# Substitutions in a nanobody designed against a deazaflavin-dependent oxidoreductase

The target was a nitroreductase family deazaflavin-dependent oxidoreductase from Actinomycetes.

Target sequence: MTTLSPRHRIRNRIVILLHRLGLPSGPMYLLTVPGRATGRPRTTPVAPVLVDGTRYLVQAYPNADWVKNVRAAGHGILTRGRHAQPVNLVELPEPERAPILRAFPAQNPRGAGAFVRNGLVESESPEDFAAAAARCPLFRVTPR

Starting nanobody, numbered sequentially along the chain: EVQLVESGGGLVQAGGSLRLSCVASGIGANVNNMAWYRQPPGNERDWVATIWPGNTYYADSVKGRFTVSRDNAKNTLYLQMNSLEPEDTATYYCWDLVNNIWGQGTLVTVSS

Backbone model:
């Protein structure tokens, strides 16, 4: 299973720094949530997908720290460049995930490619993404 | 553009109390998503408390002794510190999580 490497941690810190200087990369946002054990603010890059006017956060790794933190808190701050918005984050039940995952590859081709390269889905097809519904946590984003 | 100014620090005997204030000013200022941090002498900044709409969180070292609150009409964040101990000696900072702005800090010294 994937462990957090020093290069991955360095890349995330660079992305966060560039984002805060007003240089966001592609579709990336920053998500700040309370840590589930401490309540301490935690920031991570995320890439929302837009379906029928609603944003969703998708995670390929169900045990990612930010997923656990969002499950505990139900809210956070979603930031793009210098624009930040407090949001509610409501986890979708598994049966509702497939339509959202199906839409992901068209909206985030670089992210879809990363899913394939990391072995998370077999191809960039909408059907292969939809088939991953059971293992991909999804959160609906609404204004807080 | 948003500015934060902390106040209320000072010298207090162990077992005493202080209330810190953090006033937010400027266009778009509010105190909905705020945190308190502290920096003990010679140490790094460490988290104390966070207040979000509907939720508050505390570091284990201050639970039961410190209370964070806000007055939205005054754009002011408070930290009520009770049962102070020498280990609470630090410069206390407020942090605006939305705008990523820090105050200048206010010094708290707890004598034994």

All structures and effects described here were predicted by computation, and none was measured in an experiment.

## Trial 1: Asn33Tyr

Asn33Tyr, in CDR1, was predicted to be favorable for binding relative to the starting design. The asparagine had contacted only Ile77 of the target, whereas the tyrosine also lay against His75 and Pro86 and hydrogen-bonded to Arg144. A broad ring with a polar tip probably suited this nonpolar patch and its charged edge. Elsewhere in the binder, Thr50 gained a hydrogen bond to the backbone of target Gly39, and Pro53 lost its backbone hydrogen bond to target Arg144. This variant became the current lead.

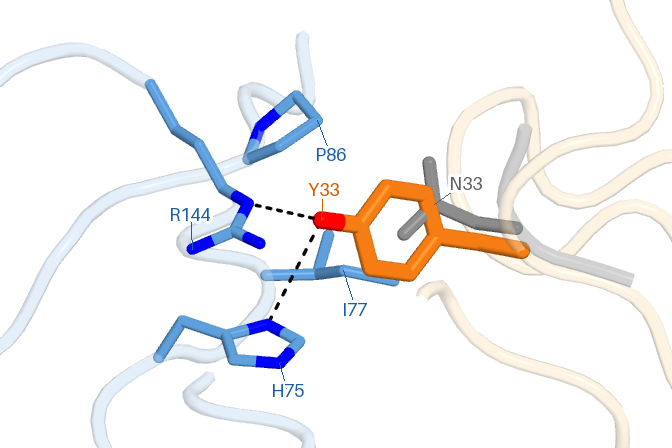
Asn33Tyr with target His75, Ile77, Pro86 and Arg144, showing the old side chain in gray, the new one in orange and the target's residues in blue. The close-ups each come from a single predicted structure, whose polar contacts are dashed; the discussion ignores those that don't recur across predictions.

## Trial 2: Leu97Pro/Val98Ile

Relative to the current lead, Leu97Pro/Val98Ile made the nanobody a poorer predicted binder. In CDR3, Leu97 had bridged target Pro41 and Ile77, but proline reached only Ile77. Ile98 kept the valine's contacts with target Ile77 and Ala84 and lost Pro86. Reduced nonpolar coverage may have been responsible, although the substitutions could not be judged separately. Neither was kept.

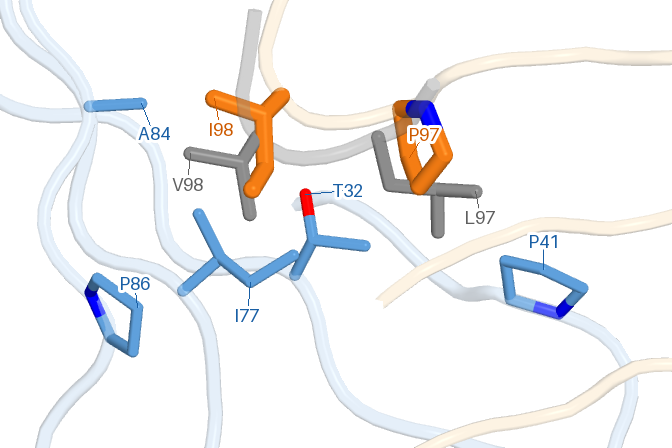
Leu97Pro/Val98Ile with target Pro41, Ile77, Ala84 and Pro86.

## Trial 3: Trp52Phe/Val98Leu

Trp52Phe/Val98Leu likely made the nanobody a looser binder than the current lead, according to the model. Trp52 of CDR2 had covered target Thr32, Val33, Pro34, His75, Gly76 and Ile77, of which the smaller phenylalanine retained only Pro34 and His75. Leu98 preserved the valine's contacts with target Ile77, Ala84 and Pro86. The lost coverage at position 52 was thus the more apparent cause, though it was not isolated. The pair was discarded.

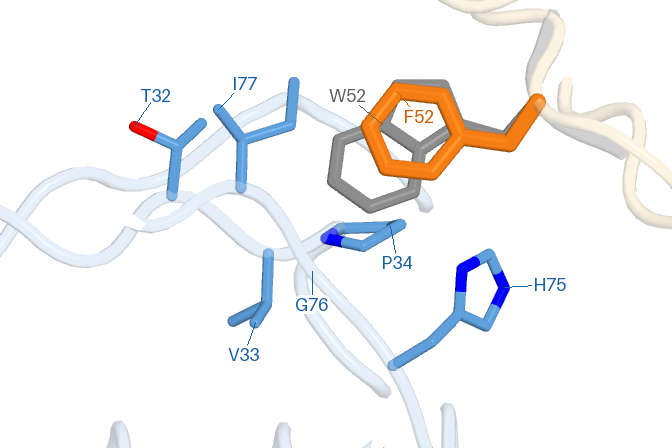
Trp52Phe with target Thr32, Val33, Pro34, His75, Gly76 and Ile77.

## Trial 4: Leu97Thr

The predicted effect of Leu97Thr on binding, judged against the current lead, was a large reduction. The leucine had spanned target Pro41 and Ile77, and with threonine the nanobody could no longer be placed reliably on the target. A short, polar side chain was presumably unable to fill the space between these nonpolar residues. Leu97 was retained.

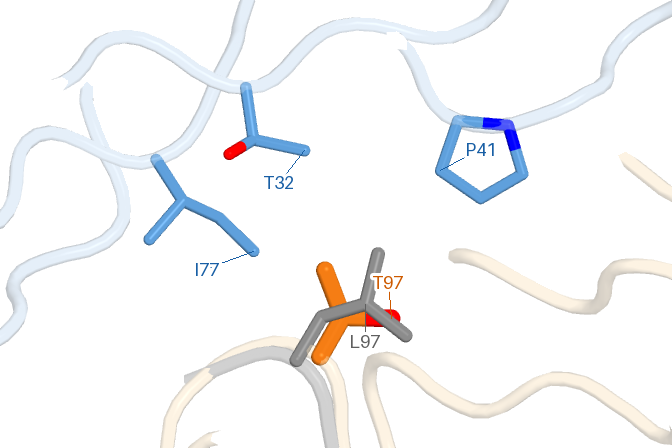
Leu97Thr with target Thr32, Pro41 and Ile77.

## Trial 5: Tyr33Glu/Thr50His

In simulations of the complex, the Tyr33Glu/Thr50His variant bound far less favorably than the current lead. It yielded no dependable binding geometry and was dropped. Glutamate replaced the ring that had rested on target His75, Ile77 and Pro86 with a charge, while histidine added bulk where Thr50 had bonded to the backbone of target Gly39. Either could have disrupted the interface, and any attraction between Glu33 and target Arg144 seemed insufficient to compensate.

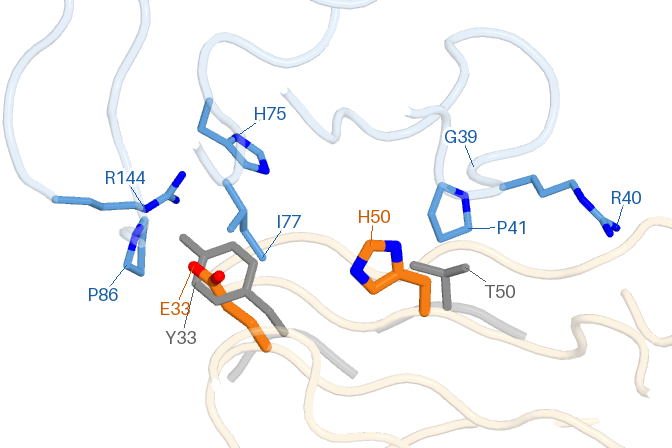
Tyr33Glu/Thr50His with target Gly39, Pro41, His75, Ile77, Pro86 and Arg144.

## Trial 6: Trp52Tyr

Trp52Tyr was predicted to be strongly unfavorable for binding compared with the current lead. The tryptophan had lain across target Thr32 to Pro34 and His75 to Ile77, but the tyrosine variant had no well-defined position on the target. Since a phenylalanine here had still allowed a defined complex, the added hydroxyl may have been crowded or left without a partner. The substitution was rejected.

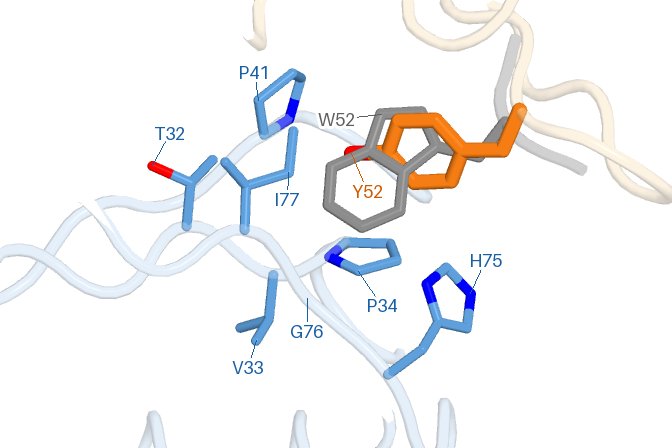
Trp52Tyr with target Thr32, Val33, Pro34, His75, Gly76 and Ile77.

## Trial 7: Pro53Arg

Relative to the current lead, Pro53Arg gave a poorer binder in the model. This CDR2 proline had only grazed target His75 and Arg144. The arginine pressed against Arg144, bringing like charges together, and their repulsion probably outweighed a new hydrogen bond between binder Trp52 and target His75. Pro53 was retained.

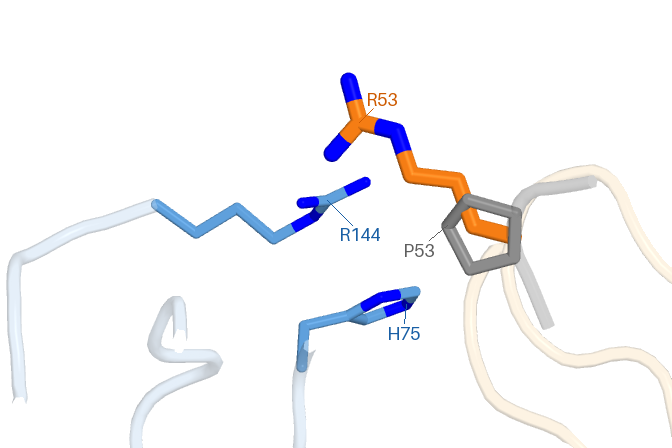
Pro53Arg with target His75 and Arg144.

## Trial 8: Tyr33Phe/Tyr57Trp/Asn100Ile

Tyr33Phe/Tyr57Trp/Asn100Ile was predicted to make the nanobody a much looser binder than the current lead. No trustworthy complex emerged, and the variant was set aside. Phe33 lacked the hydroxyl for bonding to target Arg144, Trp57 enlarged the CDR2 ring that had met target Pro34 and Gly39, and Ile100 removed a polar CDR3 side chain from beside target Arg20. Their individual contributions could not be distinguished.

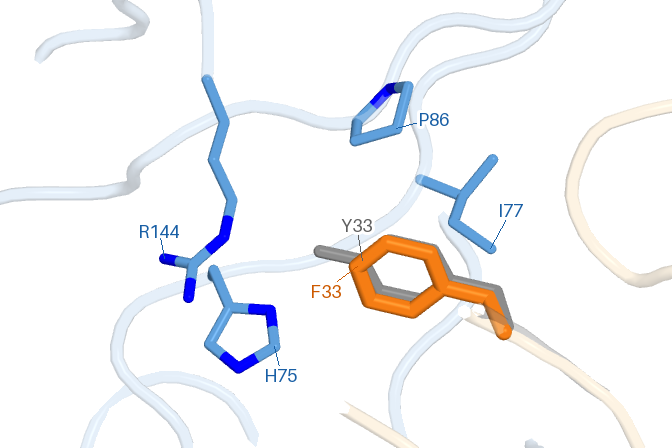
Tyr33Phe, laid onto the earlier design's pose, with target His75, Ile77, Pro86 and Arg144.

## Trial 9: Leu97Met/Val98Leu

The computed effect of Leu97Met/Val98Leu on binding, judged against the current lead, was an improvement. Met97 bridged target Pro41 and Ile77 as the leucine had, and Leu98 kept target Ile77 and Pro86 while giving up Ala84. Binder Tyr33 and Thr50 lost their hydrogen bonds to target Arg144 and Gly39, and binder Trp52 lost contact with target Thr32. The contacts therefore did not explain the gain, although the flexible methionine and longer leucine may have fitted the nonpolar surface more closely. Both were carried forward in the new lead.

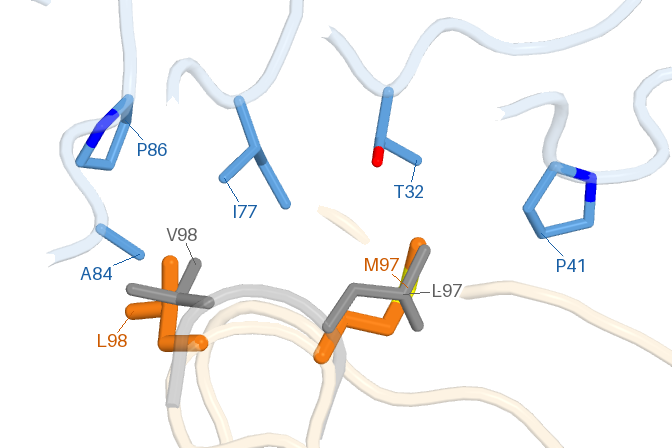
Leu97Met/Val98Leu with target Pro41, Ile77, Ala84 and Pro86.

## Trial 10: Trp52Met/Met97Tyr

In simulations, the Trp52Met/Met97Tyr variant bound much less favorably than the current lead. Its placement on the target was uncertain, and it was not kept. The exchange removed the flat ring covering target Val33, Pro34 and His75 to Ile77, and introduced a rigid, bulky one between target Pro41 and Ile77. Either change might have spoiled the fit.

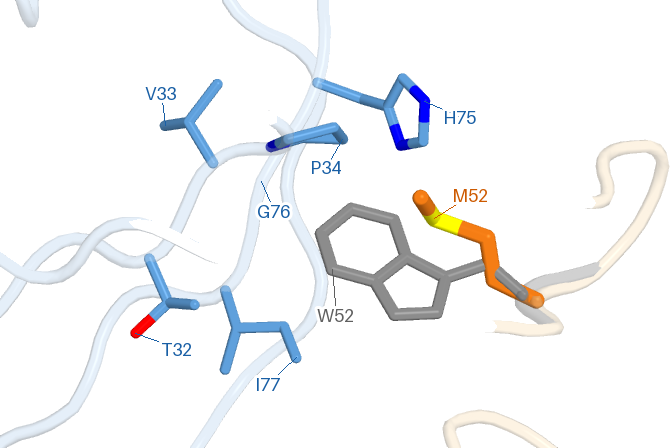
Trp52Met, laid onto the earlier design's pose, with target Val33, Pro34, His75, Gly76 and Ile77.

## Trial 11: Pro53Asn/Tyr57Val

Pro53Asn/Tyr57Val was computed to be strongly unfavorable for binding relative to the current lead. Asn53, like the proline, made only marginal contact. Val57 still met target Gly39 but fell short of Pro34, which the tyrosine ring had covered, and binder Met97 lost target Ile77. These losses probably outweighed a new contact between binder Thr50 and target Pro41 and a hydrogen bond between binder Trp52 and target His75. Neither substitution was retained.

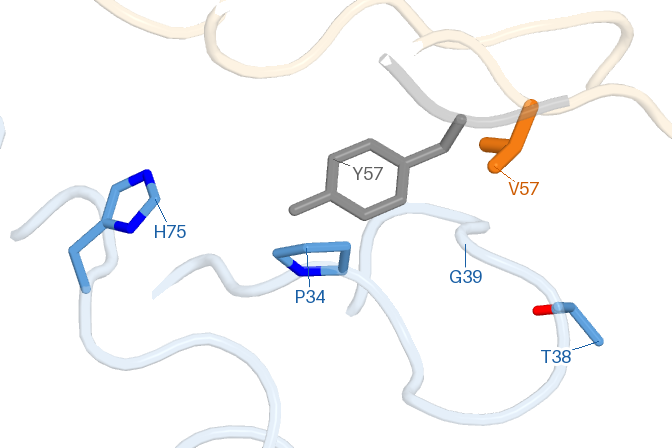
Tyr57Val with target Pro34, Thr38, Gly39 and His75.

## Trial 12: Tyr33His

Relative to the current lead, Tyr33His made the nanobody a poorer predicted binder. Histidine contacted the same target residues, Ile77 and Pro86, and binder Trp52 regained target Thr32, so the contacts alone did not account for the decline. The smaller, more polar ring may have covered this patch less effectively. Tyr33 stayed in place.

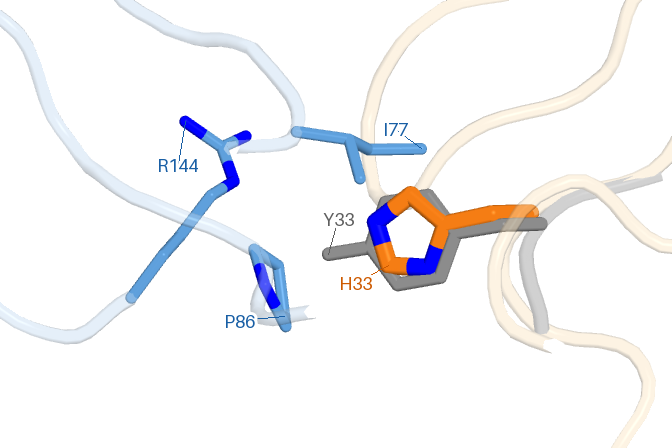
Tyr33His with target Ile77, Pro86 and Arg144.

## Trial 13: Trp52Phe/Asn55Ser

Trp52Phe/Asn55Ser likely loosened binding relative to the current lead, according to the model. Phe52 kept target Pro34 and His75 but lost Val33, Gly76 and Ile77. Also in CDR2, Asn55 had hydrogen-bonded to target His75, which the shorter serine scarcely reached. Both losses could have contributed, and the pair was discarded.

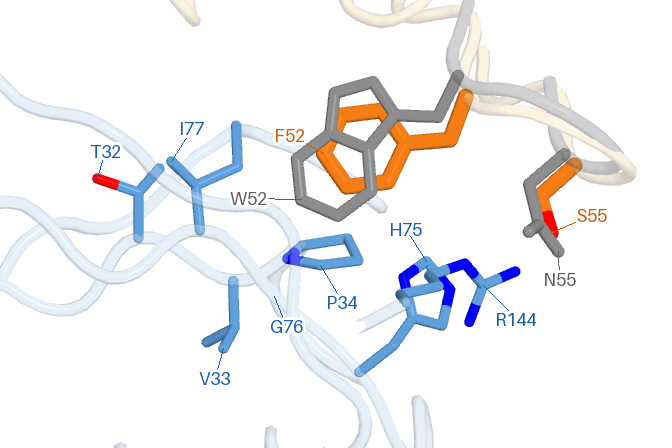
Trp52Phe/Asn55Ser with target Val33, Pro34, His75, Gly76 and Ile77.

## Trial 14: Thr50Ile/Asn55Asp

The predicted effect of Thr50Ile/Asn55Asp, judged against the current lead, was a large reduction in binding. No convincing complex was obtained, and the variant was dropped. Isoleucine added bulk where Thr50 had lightly touched target Gly39 and Pro41, and aspartate replaced the neutral amide bonded to target His75 with a charged group that could not donate a hydrogen bond. Which change mattered more remained unresolved.

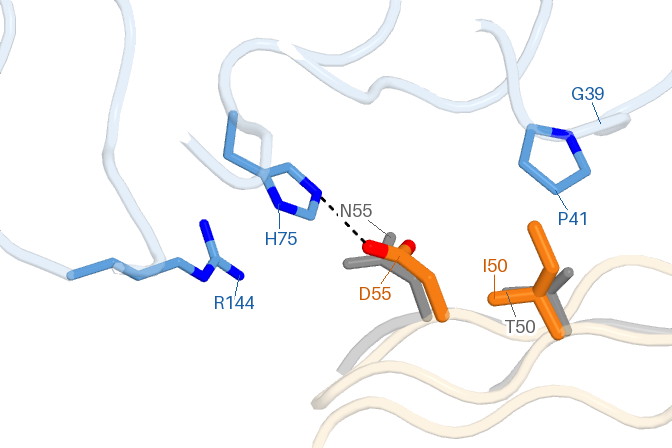
Thr50Ile/Asn55Asp with target Gly39, Pro41 and His75.

## Trial 15: Asn55Gln

In simulations of the complex, the Asn55Gln variant bound about as favorably as the current lead. Glutamine preserved the hydrogen bond to target His75, suggesting that the site accepted a neutral amide of either length. With no clear advantage to the change, Asn55 was kept.

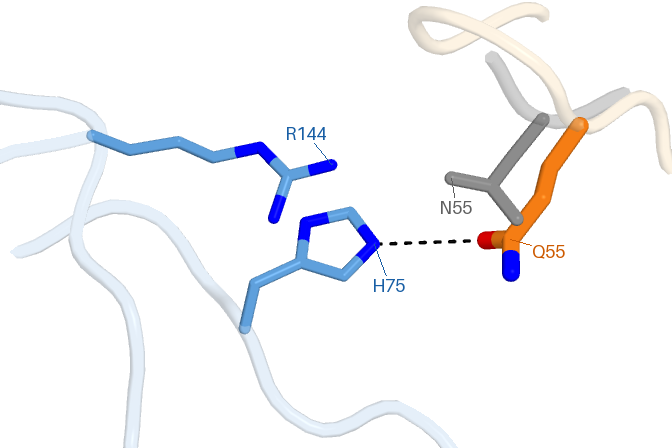
Asn55Gln with target His75 and Arg144.

## Trial 16: Asn100Phe

Asn100Phe was predicted to be strongly unfavorable for binding compared with the current lead. The asparagine had rested against target Arg20, whereas the phenylalanine lay against target Leu30 and Thr79 instead. Binder Thr50 also gained contact with target Pro41. The new contacts did not explain so large a decline, but a small polar residue may have suited the neighborhood of the arginine better than a bulky hydrophobic one. Asn100 was retained.

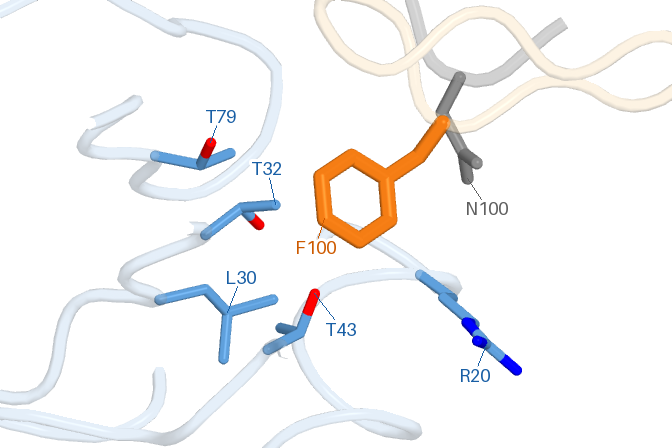
Asn100Phe with target Arg20, Leu30 and Thr79.

## Trial 17: Tyr33Ile/Pro53Ile/Tyr58Ala

Relative to the current lead, Tyr33Ile/Pro53Ile/Tyr58Ala gave a poorer binder in the model. Ile33 maintained contact with target Ile77 and Pro86, Ile53 met target Arg144 more fully than the proline had, and Ala58, like the tyrosine, only brushed target Thr38. Binder Trp52 regained target Thr32. No lost contact explained the result, although removing the ring at position 33 was one possible cause. None of the substitutions was kept.

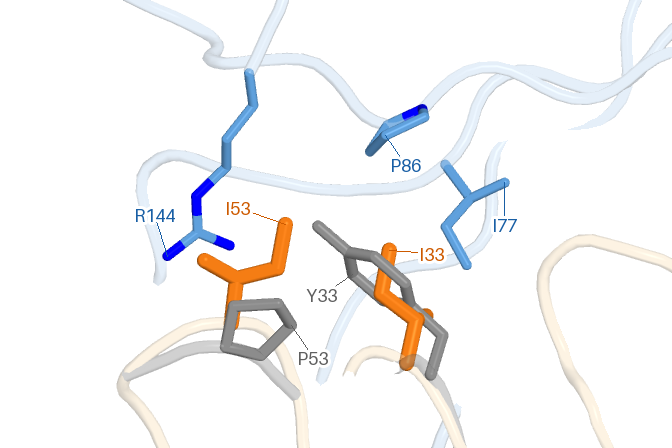
Tyr33Ile/Pro53Ile with target Ile77, Pro86 and Arg144.

## Trial 18: Trp52Phe/Pro53Gly/Asn99His

Trp52Phe/Pro53Gly/Asn99His likely made the nanobody a tighter binder than the current lead, according to the model. Phe52 lost target Val33 but, unlike in trials 3 and 13, retained Gly76 and Ile77 along with Pro34 and His75. Gly53 only skimmed the target, and CDR3 position 99 made no stable contact before or after. Binder Thr50 recovered its hydrogen bond to the backbone of target Gly39. Glycine may have freed CDR2 to seat the smaller ring, but no variant isolated this effect. All three substitutions were carried forward.

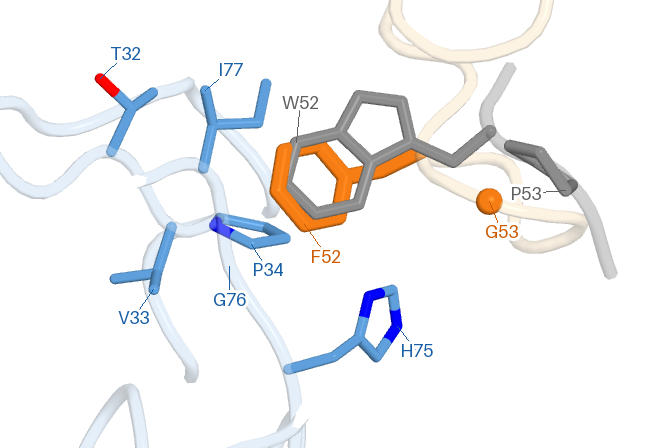
Trp52Phe/Pro53Gly with target Val33, Pro34, His75, Gly76 and Ile77.

## The final design and the preferences of the target

The best design overall, from trial 18, carried Asn33Tyr/Trp52Phe/Pro53Gly/Leu97Met/Val98Leu/Asn99His. It was predicted to bind far better than the starting nanobody, with moderate confidence in the modelled interface.

Final sequence: EVQLVESGGGLVQAGGSLRLSCVASGIGANVNYMAWYRQPPGNERDWVATIFGGNTYYADSVKGRFTVSRDNAKNTLYLQMNSLEPEDTATYYCWDMLHNIWGQGTLVTVSS

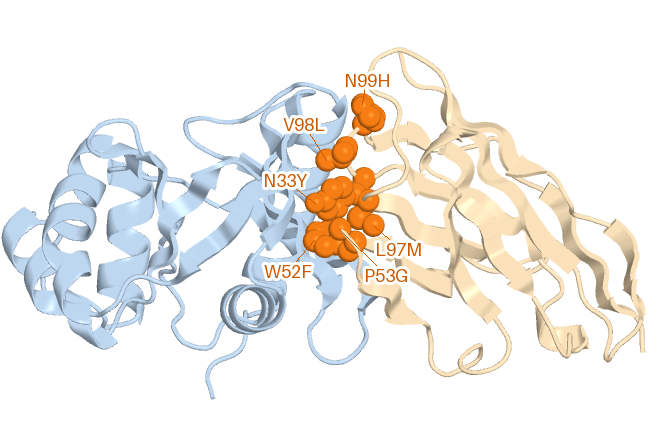
The whole final complex, with the target in pale blue, the binder in pale orange and the side chains that differ from the start as orange spheres.

The predictions favored aromatic and aliphatic side chains gathered around target Ile77. At binder position 33 they preferred tyrosine, which in the final model covered target Ile77 and Pro86 and again hydrogen-bonded to Arg144. Position 52 called for a ring without a hydroxyl across target Pro34 and His75 to Ile77, either tryptophan or a phenylalanine accompanied by Gly53 and His99. Methionine at 97 and leucine at 98 together suited the nonpolar stretch formed by target Pro41, Ile77, Ala84 and Pro86.

Around this core, binder Tyr57 covered target Pro34 and Gly39, Thr50 bonded to the backbone of target Gly39, and Asn100 lay against target Arg20. Either amide served at binder position 55, although its bond to target His75 was not among the final contacts. The binder's framework supplied a salt bridge from Asp46 to target Arg40 and laid Trp47 along target Thr38 to Pro41, which CDR3 Trp95 also met at Pro41. These three residues were never varied, so their importance was inferred only from the models.

Single substitutions in the binder argued against histidine at 33, tyrosine at 52, a positive charge at 53 beside target Arg144, a short polar residue at 97 and a bulky hydrophobic ring at 100. Less certainly, because they were tested only in combination, the predictions also disfavored acidic residues at 33 and 55, larger side chains at 50 and replacement of Tyr57.